Binder notes: a nanobody against a Rha family transcriptional regulator

The target is a Rha family transcriptional regulator from Aquitalea sp. USM4, possibly one domain of it. The site poses a mixed chemical problem. Greasy and aromatic side chains on its helices offer a surface to bury, but basic residues flank one side, an acidic residue sits on another, and a loop with a polar glutamine runs alongside. A binder has to cover the greasy part without stranding polar groups. The binder here is a nanobody (VHH). Structures and outcomes alike are computed, not measured: a model generates each interface, and the predicted effect on binding comes from scoring it.

Target sequence: MEPIDKAISLAGNPTRLAKLVGLSQPTVRAWKLREKRIEADNVLKVSAALGYQVTPHELRPDIYPFETDAIPHEFREVLKEGK

Starting nanobody: QVQLVESGGGLVQAGGSLRLSCAVSGRSVSTANNGWFRQAPGKEREFVATISARDGRTLYADSVKGRFTISRDTAKNMVFLQMNSLKIEDTALYYCAVTWVDFEDGYDDPDLWLYWGQGTQVTVSS

Modelled complex:
């Protein structure tokens, strides 16, 4: 499952993901349809809103090349246990 | 995966007290906003209380202010709802919930809460 599809699935649907991160539904739909690549700032919003169950590295490895990039320290130990 | 399990519900006389517990697994309660909602038969799920991950601030529905206290124990990874001076109107199925969305507003919207427990029944009799 592609990371953006996992993010949408964790939220339930594209509309709910948009609501969780404070973005428009068309913005999230454009990601789902591969019309636009998720932007760097929105990667952080999406990842944080889902408790880092989808990481910035997973969403944009070209921007966040390491598995723990942009993940707060308190989340890193939980991610190891949750995986 | 995050899982929430509520306990501590039961039958209690009006004016009495109960303490609800929510055991959280998969994520630390210190990283999340934790909340309690309730649903009475034939009514929509309504906000009761929240405690913020960011600064530990608490917010309460007007109907429970001064009577209910939300708290957490990070060592046990648990969230609690102390309910005092219970009223018949407090009868409901009580849910704990988790979100990582930061609120300044909208904390009372269930759609902004990502994970939910199964609920624990509180019944207040006269």
């Amino acid at each position: 499952m592609e990371p953006i599809d996992k993010a949408i699935s964790l939220a339930g649907n594209p509309t709910r993901l948009a609501k969780l991160v404070g973005l428009s539904q068309p913005t999230v739909r454009a990601w789902k349809l591969r019309e636009k690549r998720i932007e760097a700032d929105n990667v952080l919003k999406v990842s944080a809103a889902l408790g880092y169950q989808v990481t910035p590295h997973e969403l944009r490895p070209d921007i966040y090349p390491f598995e723990t990039d942009a993940i707060p320290h308190e989340f890193r130990e939980v991610l190891k246990e949750g995986k | 995966q995050v899982q929430l399990v509520e306990s501590g519900g039961g039958l209690v006389q009006a004016g009495g007290s109960l303490r609800l517990s929510c055991a959280v697994s998969g994520r630390s309660v210190s990283t999340a906003n934790n909340g309690w909602f309730r649903q009475a038969p034939g009514k929509e799920r309504e906000f009761v209380a929240t405690i913020s991950a960011r600064d530990g601030r608490t917010l309460y529905a007007d109907s429970v202010k001064g009577r209910f206290t939300i708290s957490r124990d990070t060592a046990k990874n648990m969230v609690f709802l102390q309910m005092n001076s219970l009223k018949i109107e407090d009868t409901a199925l009580y849910y704990c919930a988790v979100t990582w969305v930061d609120f300044e507003d909208g904390y009372d919207d269930p759609d902004l809460w990502l994970y939910w427990g199964q609920g624990t029944q509180v019944t207040v009799s006269s």

Numbering is sequential along each chain, not an antibody scheme. In the starting model, CDR3 does most of the work. The binder's W100 lies over the target's A49, L50, G51 and F75, V101 meets L20, and L114 meets L50. D109 and D111 form salt bridges with K19, L112 rests against K19, and Y115 hydrogen-bonds to Q53. The backbones of D111 and W113 hydrogen-bond to R16. From CDR1, R27 touches V78 and T31 touches E74 and F75. This design is the first current lead.

The first variant carries two CDR3 mutations, W to S at position 100 and Y to N at position 115. W100 covers the target's A49, L50, G51 and F75, while Y115 contacts and hydrogen-bonds to Q53. Together the mutations are predicted to impair binding severely, so the current lead stays. The model gives no placement reliable enough to read new contacts from. A likely reason is that small, polar serine cannot cover the greasy surface that tryptophan does.

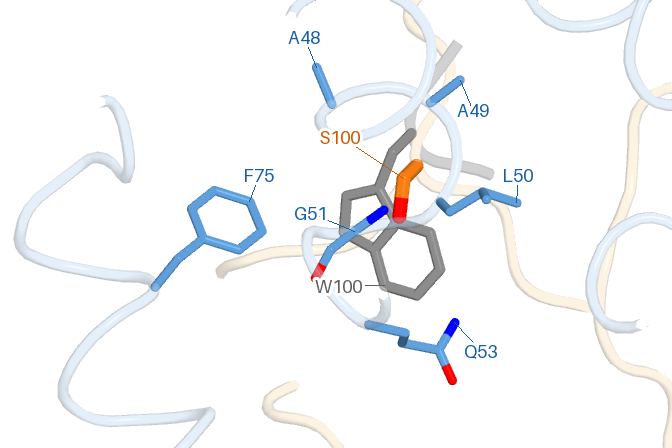
Close-up of W to S at position 100, old side chain gray, new one orange, and target residues, including A49, L50, G51 and F75, blue. Dashes in these pictures mark polar contacts in a single prediction; a bond that most other predictions lack is treated as absent in the text.

The next variant pairs T to W at position 31 in CDR1 with W to I at position 100. T31 sits against the target's E74 and F75, and W100 against A49, L50, G51 and F75. Binding is again predicted to be strongly impaired, and the lead is kept. With no dependable pose, the two effects cannot be separated; isoleucine probably offers too little breadth to replace the indole.

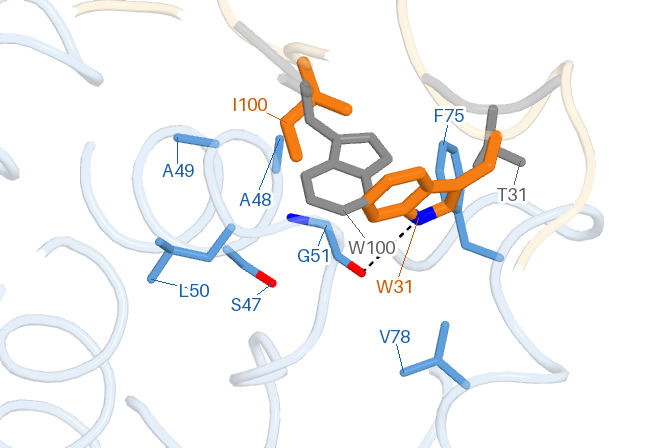
Close-up of W to I at position 100 and T to W at position 31, with target residues including A49, L50, F75 and V78.

Another variant combines W to L at position 100 with L to D at position 112. The old L112 lies against the target's K19, next to the salt bridges from D109 and D111. The pair is predicted to impair binding by a large margin, and the lead does not change. An added acid near a lysine might look attractive, but the interface is not modelled with confidence, so the contacts do not show why it fails to help.

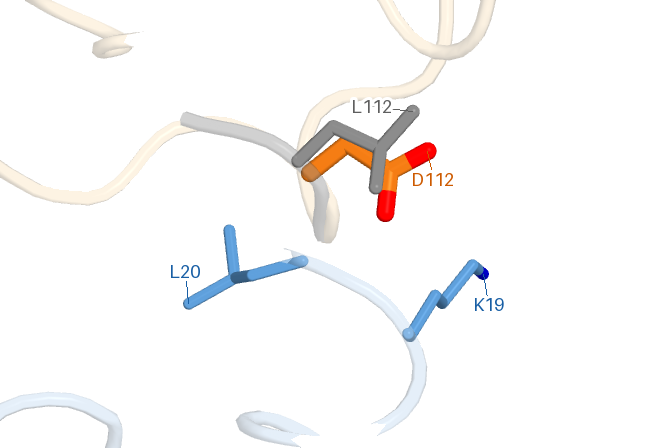
Close-up of L to D at position 112, laid onto the earlier design's pose, with the target's K19 and L20.

Now W100 is left alone. The mutations are V to I at position 101, where valine touches the target's L20, and L to K at position 114, where leucine touches L50. This variant, too, is predicted to impair binding severely and is set aside. Its pose is unreliable. The likelier culprit is lysine, whose charge suits a greasy neighbor such as L50 poorly, though the pairing leaves that unproven.

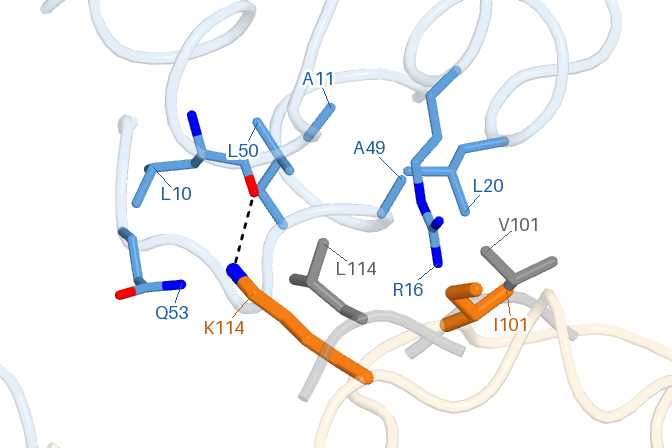
Close-up of L to K at position 114 and V to I at position 101, with target residues including L20, A49 and L50.

A gentler change at the same leucine, L to I at position 114, arrives together with W to S at position 100. The old residues cover L50 and the A49, L50, G51 and F75 patch respectively. A large loss of binding is predicted, and the lead stands. Once more no trustworthy contacts emerge. The loss of tryptophan's bulk may be enough to explain this, so the variant says little about isoleucine at 114.

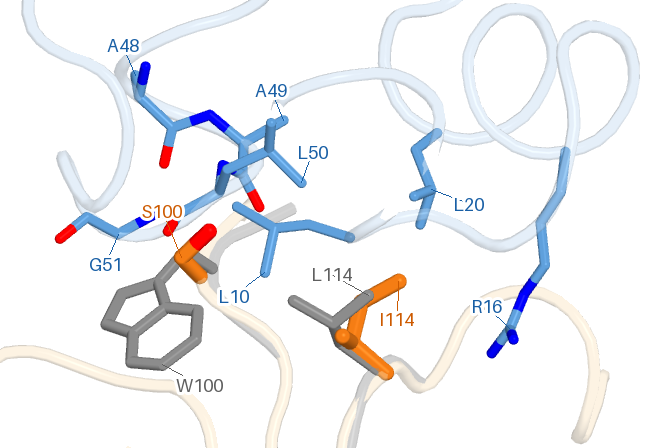
Close-up of L to I at position 114 and W to S at position 100, laid onto the earlier design's pose, with target residues including L20, A49 and L50.

The following variant has T to V at position 31 and G to R at position 106 in CDR3. T31 touches the target's E74 and F75; G106 has no steady contact with the target. Predicted binding is essentially unchanged, and the lead is retained. V31 keeps both contacts, R106 finds none, and the binder's V101 gains A49. Valine is close to threonine in size, which probably explains why it fits the same spot.

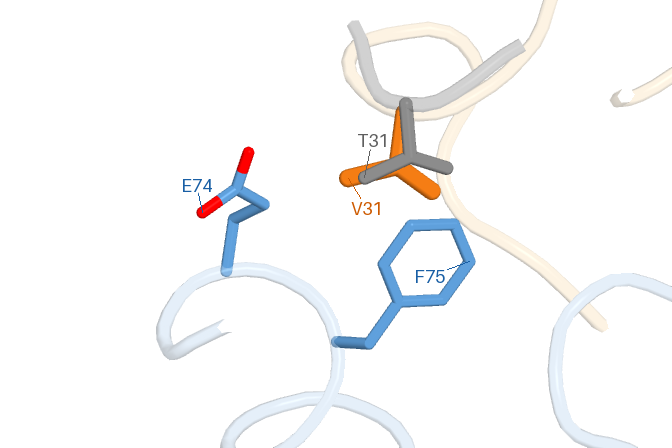
Close-up of T to V at position 31, with the target's E74 and F75.

Next come W to M at position 100 and Y to H at position 115. The tryptophan covers A49, L50, G51 and F75, and the tyrosine reaches Q53. The variant is predicted to impair binding, though less drastically than the serine and isoleucine variants at 100, and it is not carried forward. M100 still touches A49, G51 and F75 but loses L50; H115 keeps its hydrogen bond to Q53, and R27 lets go of V78. Methionine is greasy but not aromatic, and so is probably only a partial substitute.

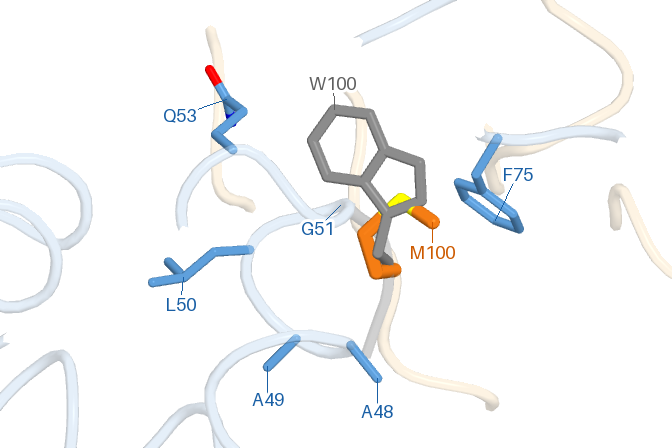
Close-up of W to M at position 100, with target residues including A49, L50, G51 and F75.

One aromatic ring replaces another in the next variant, W to F at position 100, joined by T to V at position 31. The old residues are the same tryptophan over A49, L50, G51 and F75 and the threonine against E74 and F75. Binding is predicted to stay about the same, so the lead remains. F100 and V31 preserve all of these contacts, and V101 adds A49. It seems that a flat aromatic ring is what this patch accepts.

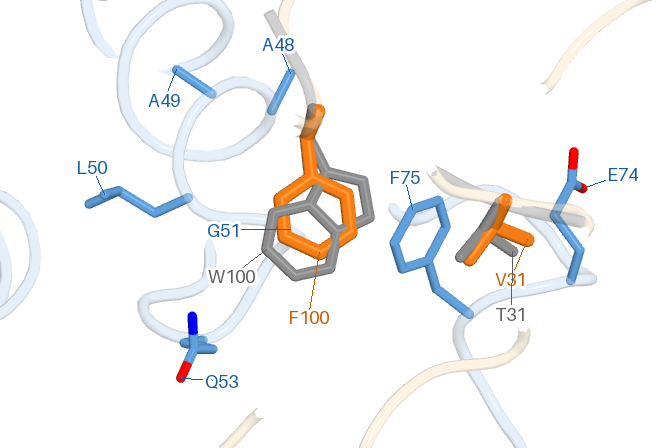
Close-up of W to F at position 100 and T to V at position 31, with target residues including A49, L50, E74 and F75.

R to H at position 27 is then combined with L to Y at position 114. R27 lies along the target's V78, and L114 meets L50. The variant is predicted to impair binding greatly and is dropped. Its interface cannot be placed with confidence. Tyrosine's larger ring may not fit where leucine sits, but the histidine could be equally to blame.

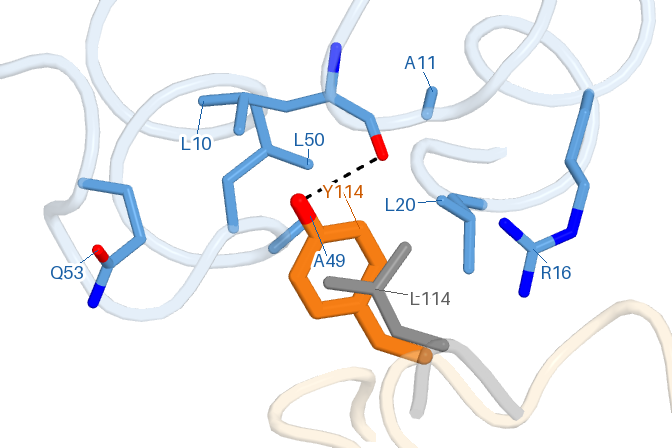
Close-up of L to Y at position 114, with target residues including L10, L20, A49 and L50.

The next variant makes two small changes, S to T at position 28 in CDR1 and Y to F at position 115. S28 only grazes the target's V78, while Y115 contacts and hydrogen-bonds to Q53. The pair is predicted to improve binding, and both mutations are carried forward. T28 hydrogen-bonds to Q53 and the backbone of G51 and touches F75 and L79. F115 swaps Q53 for L10, and R27's backbone now hydrogen-bonds to Q53. Some contacts go: R27 with V78, W100 with A49, and the backbone bond from D111 to R16. Threonine probably helps by offering both a hydroxyl and a methyl group, although the phenylalanine may share the credit.

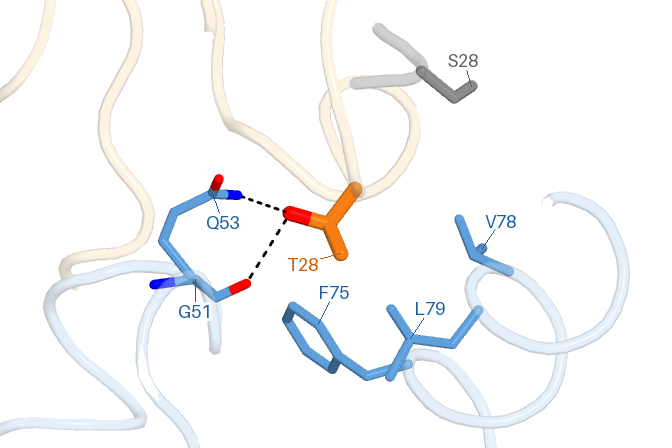
Close-up of S to T at position 28, the old binder laid onto the new pose, with the target's G51, Q53, F75, V78 and L79.

From this new lead, one variant takes R to K at position 27 and T to V at position 31. In the shifted pose, R27's side chain hydrogen-bonds to the backbone of the target's Y52 and Q53, its own backbone bonds to Q53, and it touches L79; T31 touches F75. The variant is predicted to improve binding and becomes the current lead. K27 gives up the side-chain hydrogen bonds but keeps the rest, V31 adds V78, and D111's backbone bond to R16 returns. Valine's extra greasy surface against V78 is a plausible contributor, but lysine's share is unknown.

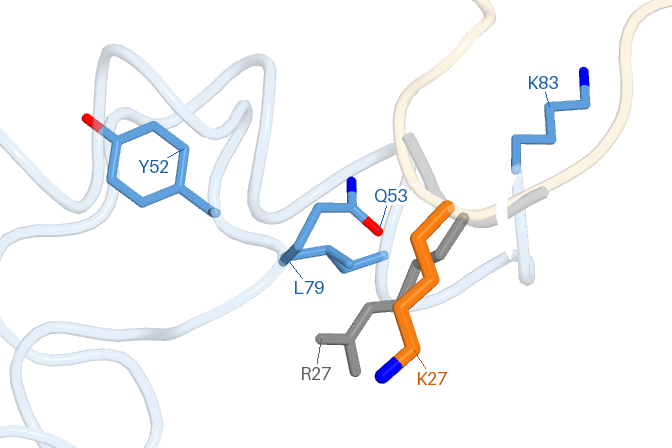
Close-up of R to K at position 27, with the target's Y52, Q53, L79 and K83.

Two loops change in the following variant, with G to A at position 26 and D to N at position 109. G26 is only just within reach of the target's K83, whereas D109 forms a salt bridge with K19. Binding is predicted to suffer a large loss, and the lead holds. N109 makes no steady contact, as expected once the negative charge is gone. CDR1 also slips: K27 loses Q53 and L79, and T28 loses the backbone of G51. V31 gains E74 and L114's backbone gains R16, without evident compensation.

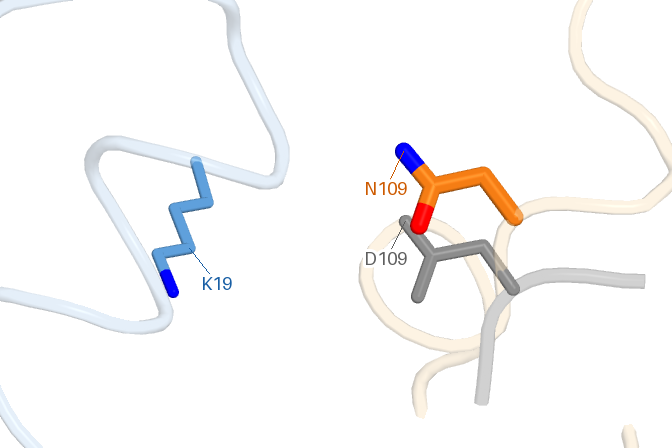
Close-up of D to N at position 109, with the target's K19.

T to F at position 28 and W to V at position 100 are tried together. By now T28 bonds to Q53 and to the backbones of G51 and K83 and touches F75, V78 and L79; W100 covers L50, G51 and F75. The variant is predicted to impair binding severely, leaving the lead in place. No reliable pose supports a detailed reading. Phenylalanine lacks threonine's hydroxyl and valine lacks an aromatic ring, so either change could matter.

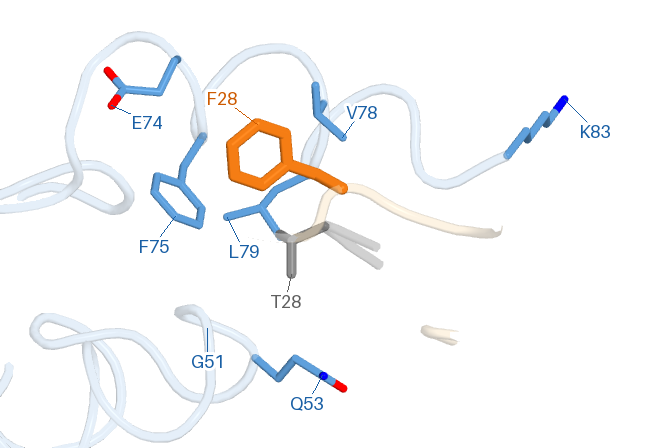
Close-up of T to F at position 28, with target residues including G51, Q53, F75, V78, L79 and K83.

The next variant carries S to A at position 30 and L to R at position 112. S30 merely brushes the target's V78 and K83, and L112 rests on K19 and L20. Together they are predicted to improve binding, and both are carried forward. A30 and V29 now form backbone-to-backbone hydrogen bonds with K83, while R112's side chain bonds to the backbones of K19 and L20. R54 in CDR2 reaches E74, and L114 gains L20. The salt bridge from D109 to K19 and the backbone bond from D111 to R16 disappear. Arginine's polar reach probably helps, despite K19's like charge, but alanine's part cannot be separated.

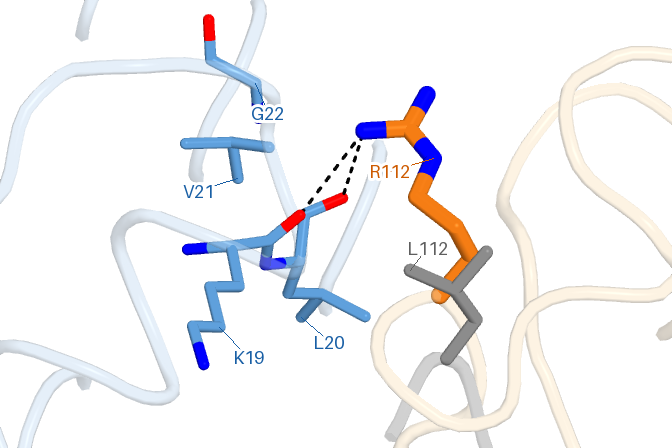
Close-up of L to R at position 112, with the target's K19, L20, V21 and G22.

Against this lead, a variant brings T to N at position 28 and returns position 112 from R to L. T28 holds Q53, the backbones of G51 and K83, and the greasy F75, V78 and L79; R112 bonds to the backbones of K19 and L20. The variant is predicted to impair binding, and the lead stays. N28 keeps the G51 backbone, F75 and L79 only. L112 touches K19 and L20 without hydrogen bonds. D109 regains K19 and K27 gains contacts with Y52 and Q53, but V29 loses K83, V31 loses V78 and R54 loses E74. Asparagine's lack of a methyl group may cost some greasy contact.

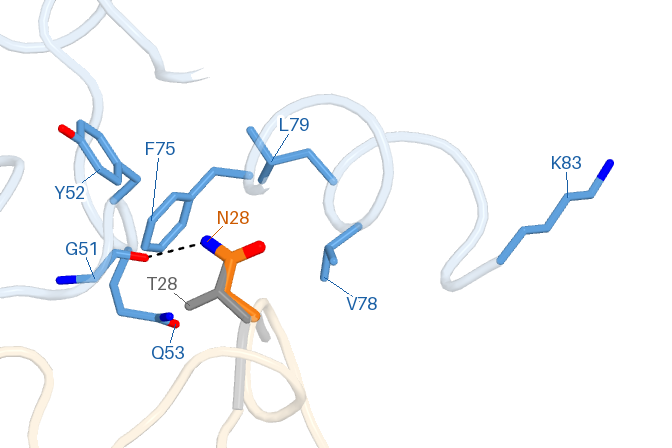
Close-up of T to N at position 28, with target residues including G51, Q53, F75, V78, L79 and K83.

K to A at position 27 now joins T to E at position 28. K27's backbone bonds to Q53 and the residue touches L79; T28 makes the broad set of contacts just described. A severe loss of binding is predicted, and the lead is unchanged. A27 has no steady contact, and E28 retains only V78. V29, R54 and F115 lose K83, E74 and L10, while W100 gains A49 and R112 gains L20. Glutamate sits close to the target's E81, and repulsion between the like charges is a likely part of the problem.

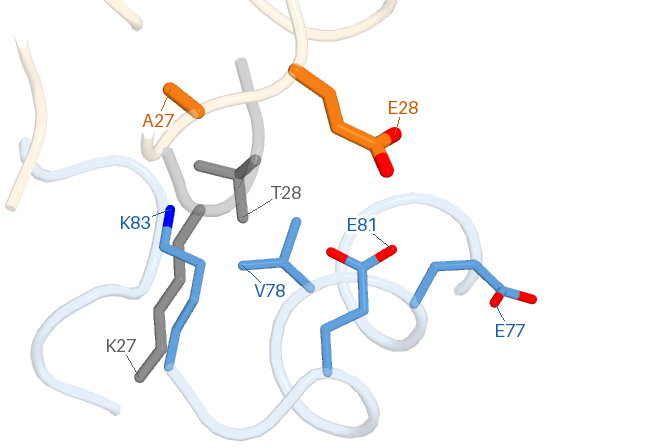
Close-up of T to E at position 28 and K to A at position 27, the old binder laid onto the new pose, with the target's E77, V78, E81 and K83.

Two basic residues become serine in the next variant, K to S at position 27 and R to S at position 54. K27 holds Q53 and L79 as before, and R54 forms a salt bridge with E74. The variant is predicted to impair binding by a wide margin and is discarded. S27 is left with a marginal touch on V78, and S54 reaches nothing steadily. T28 loses G51, Q53 and F75, although V101 gains A49, D109 regains K19 and D111 regains R16. Uncharged serine cannot replace the salt bridge to E74, which probably accounts for part of the loss.

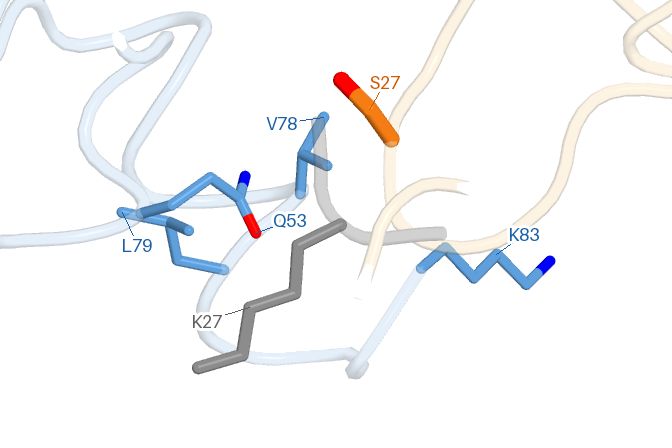
Close-up of K to S at position 27, with the target's Q53, V78, L79 and K83.

The last variant reverses two earlier mutations, with K to R at position 27 and A to S at position 30. K27 has its Q53 and L79 contacts, and A30 its backbone bond with K83. Binding is predicted to be strongly impaired, so the lead remains. R27 swings to V78 and E81 and forms a salt bridge with E81; S30 hardly meets V78. W100 gains A49, but T28 loses G51, Q53 and F75. The new charge pair apparently does not repay those losses.

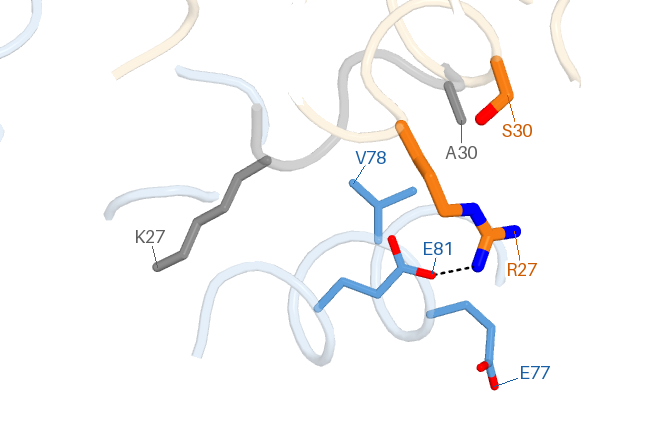
Close-up of K to R at position 27 and A to S at position 30, the old binder laid onto the new pose, with the target's E77, V78 and E81.

The overall best is therefore the variant that introduced A30 and R112. It differs from the start by K27, T28, A30, V31, R112 and F115, and is predicted to bind far better than the starting design, with a confidently modelled interface.

Final nanobody: QVQLVESGGGLVQAGGSLRLSCAVSGKTVAVANNGWFRQAPGKEREFVATISARDGRTLYADSVKGRFTISRDTAKNMVFLQMNSLKIEDTALYYCAVTWVDFEDGYDDPDRWLFWGQGTQVTVSS

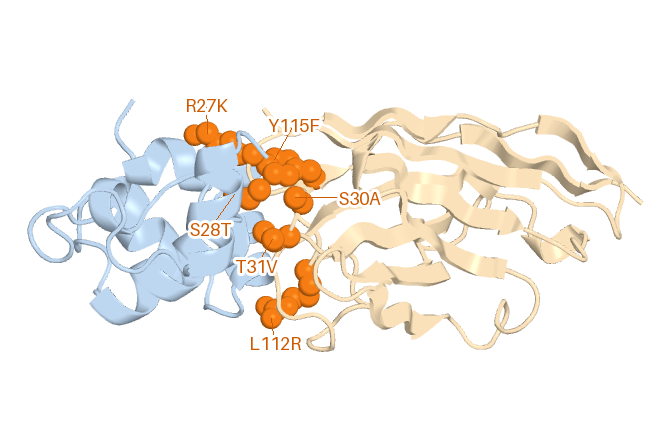
The whole final complex, target pale blue and binder pale orange, with the side chains that differ from the start as orange spheres.

What does this target want from a binder? The predictions favor a broad aromatic at position 100, over the target's L50, G51 and F75. Phenylalanine is tolerated there, methionine does less well, and every variant with serine, leucine, isoleucine or valine fares much worse, though always with a second mutation. At position 28 they favor threonine, small enough to fit and able to combine hydrogen bonds to Q53 and G51 with contact to F75, V78 and L79. Phenylalanine, asparagine and glutamate all do worse in their pairs, and an acid near E81 looks especially unwise.

Around it, lysine at 27, alanine at 30 and valine at 31 belong to the best CDR1. Valine at 31 is neutral in two early pairs, so its value may depend on context. R54 offers a charge partner for E74. In CDR3, leucine at 114 suits the greasy pocket of A11, L20 and L50, and none of its paired replacements holds up. Phenylalanine at 115 suits L10, and arginine at 112 reaches the backbones of K19 and L20. D111 supplies negative charge for R16 and K19. D109 is less clear: its change to asparagine accompanies a large loss, yet the final model does without its salt bridge.

The broader lesson is to avoid trading greasy coverage for polarity, and to avoid judging a mutation by one new contact. Several variants gain a salt bridge while CDR1 loses its hold, and are still predicted to bind worse. Because every variant changes two positions, single-mutation tests would be needed to assign credit firmly.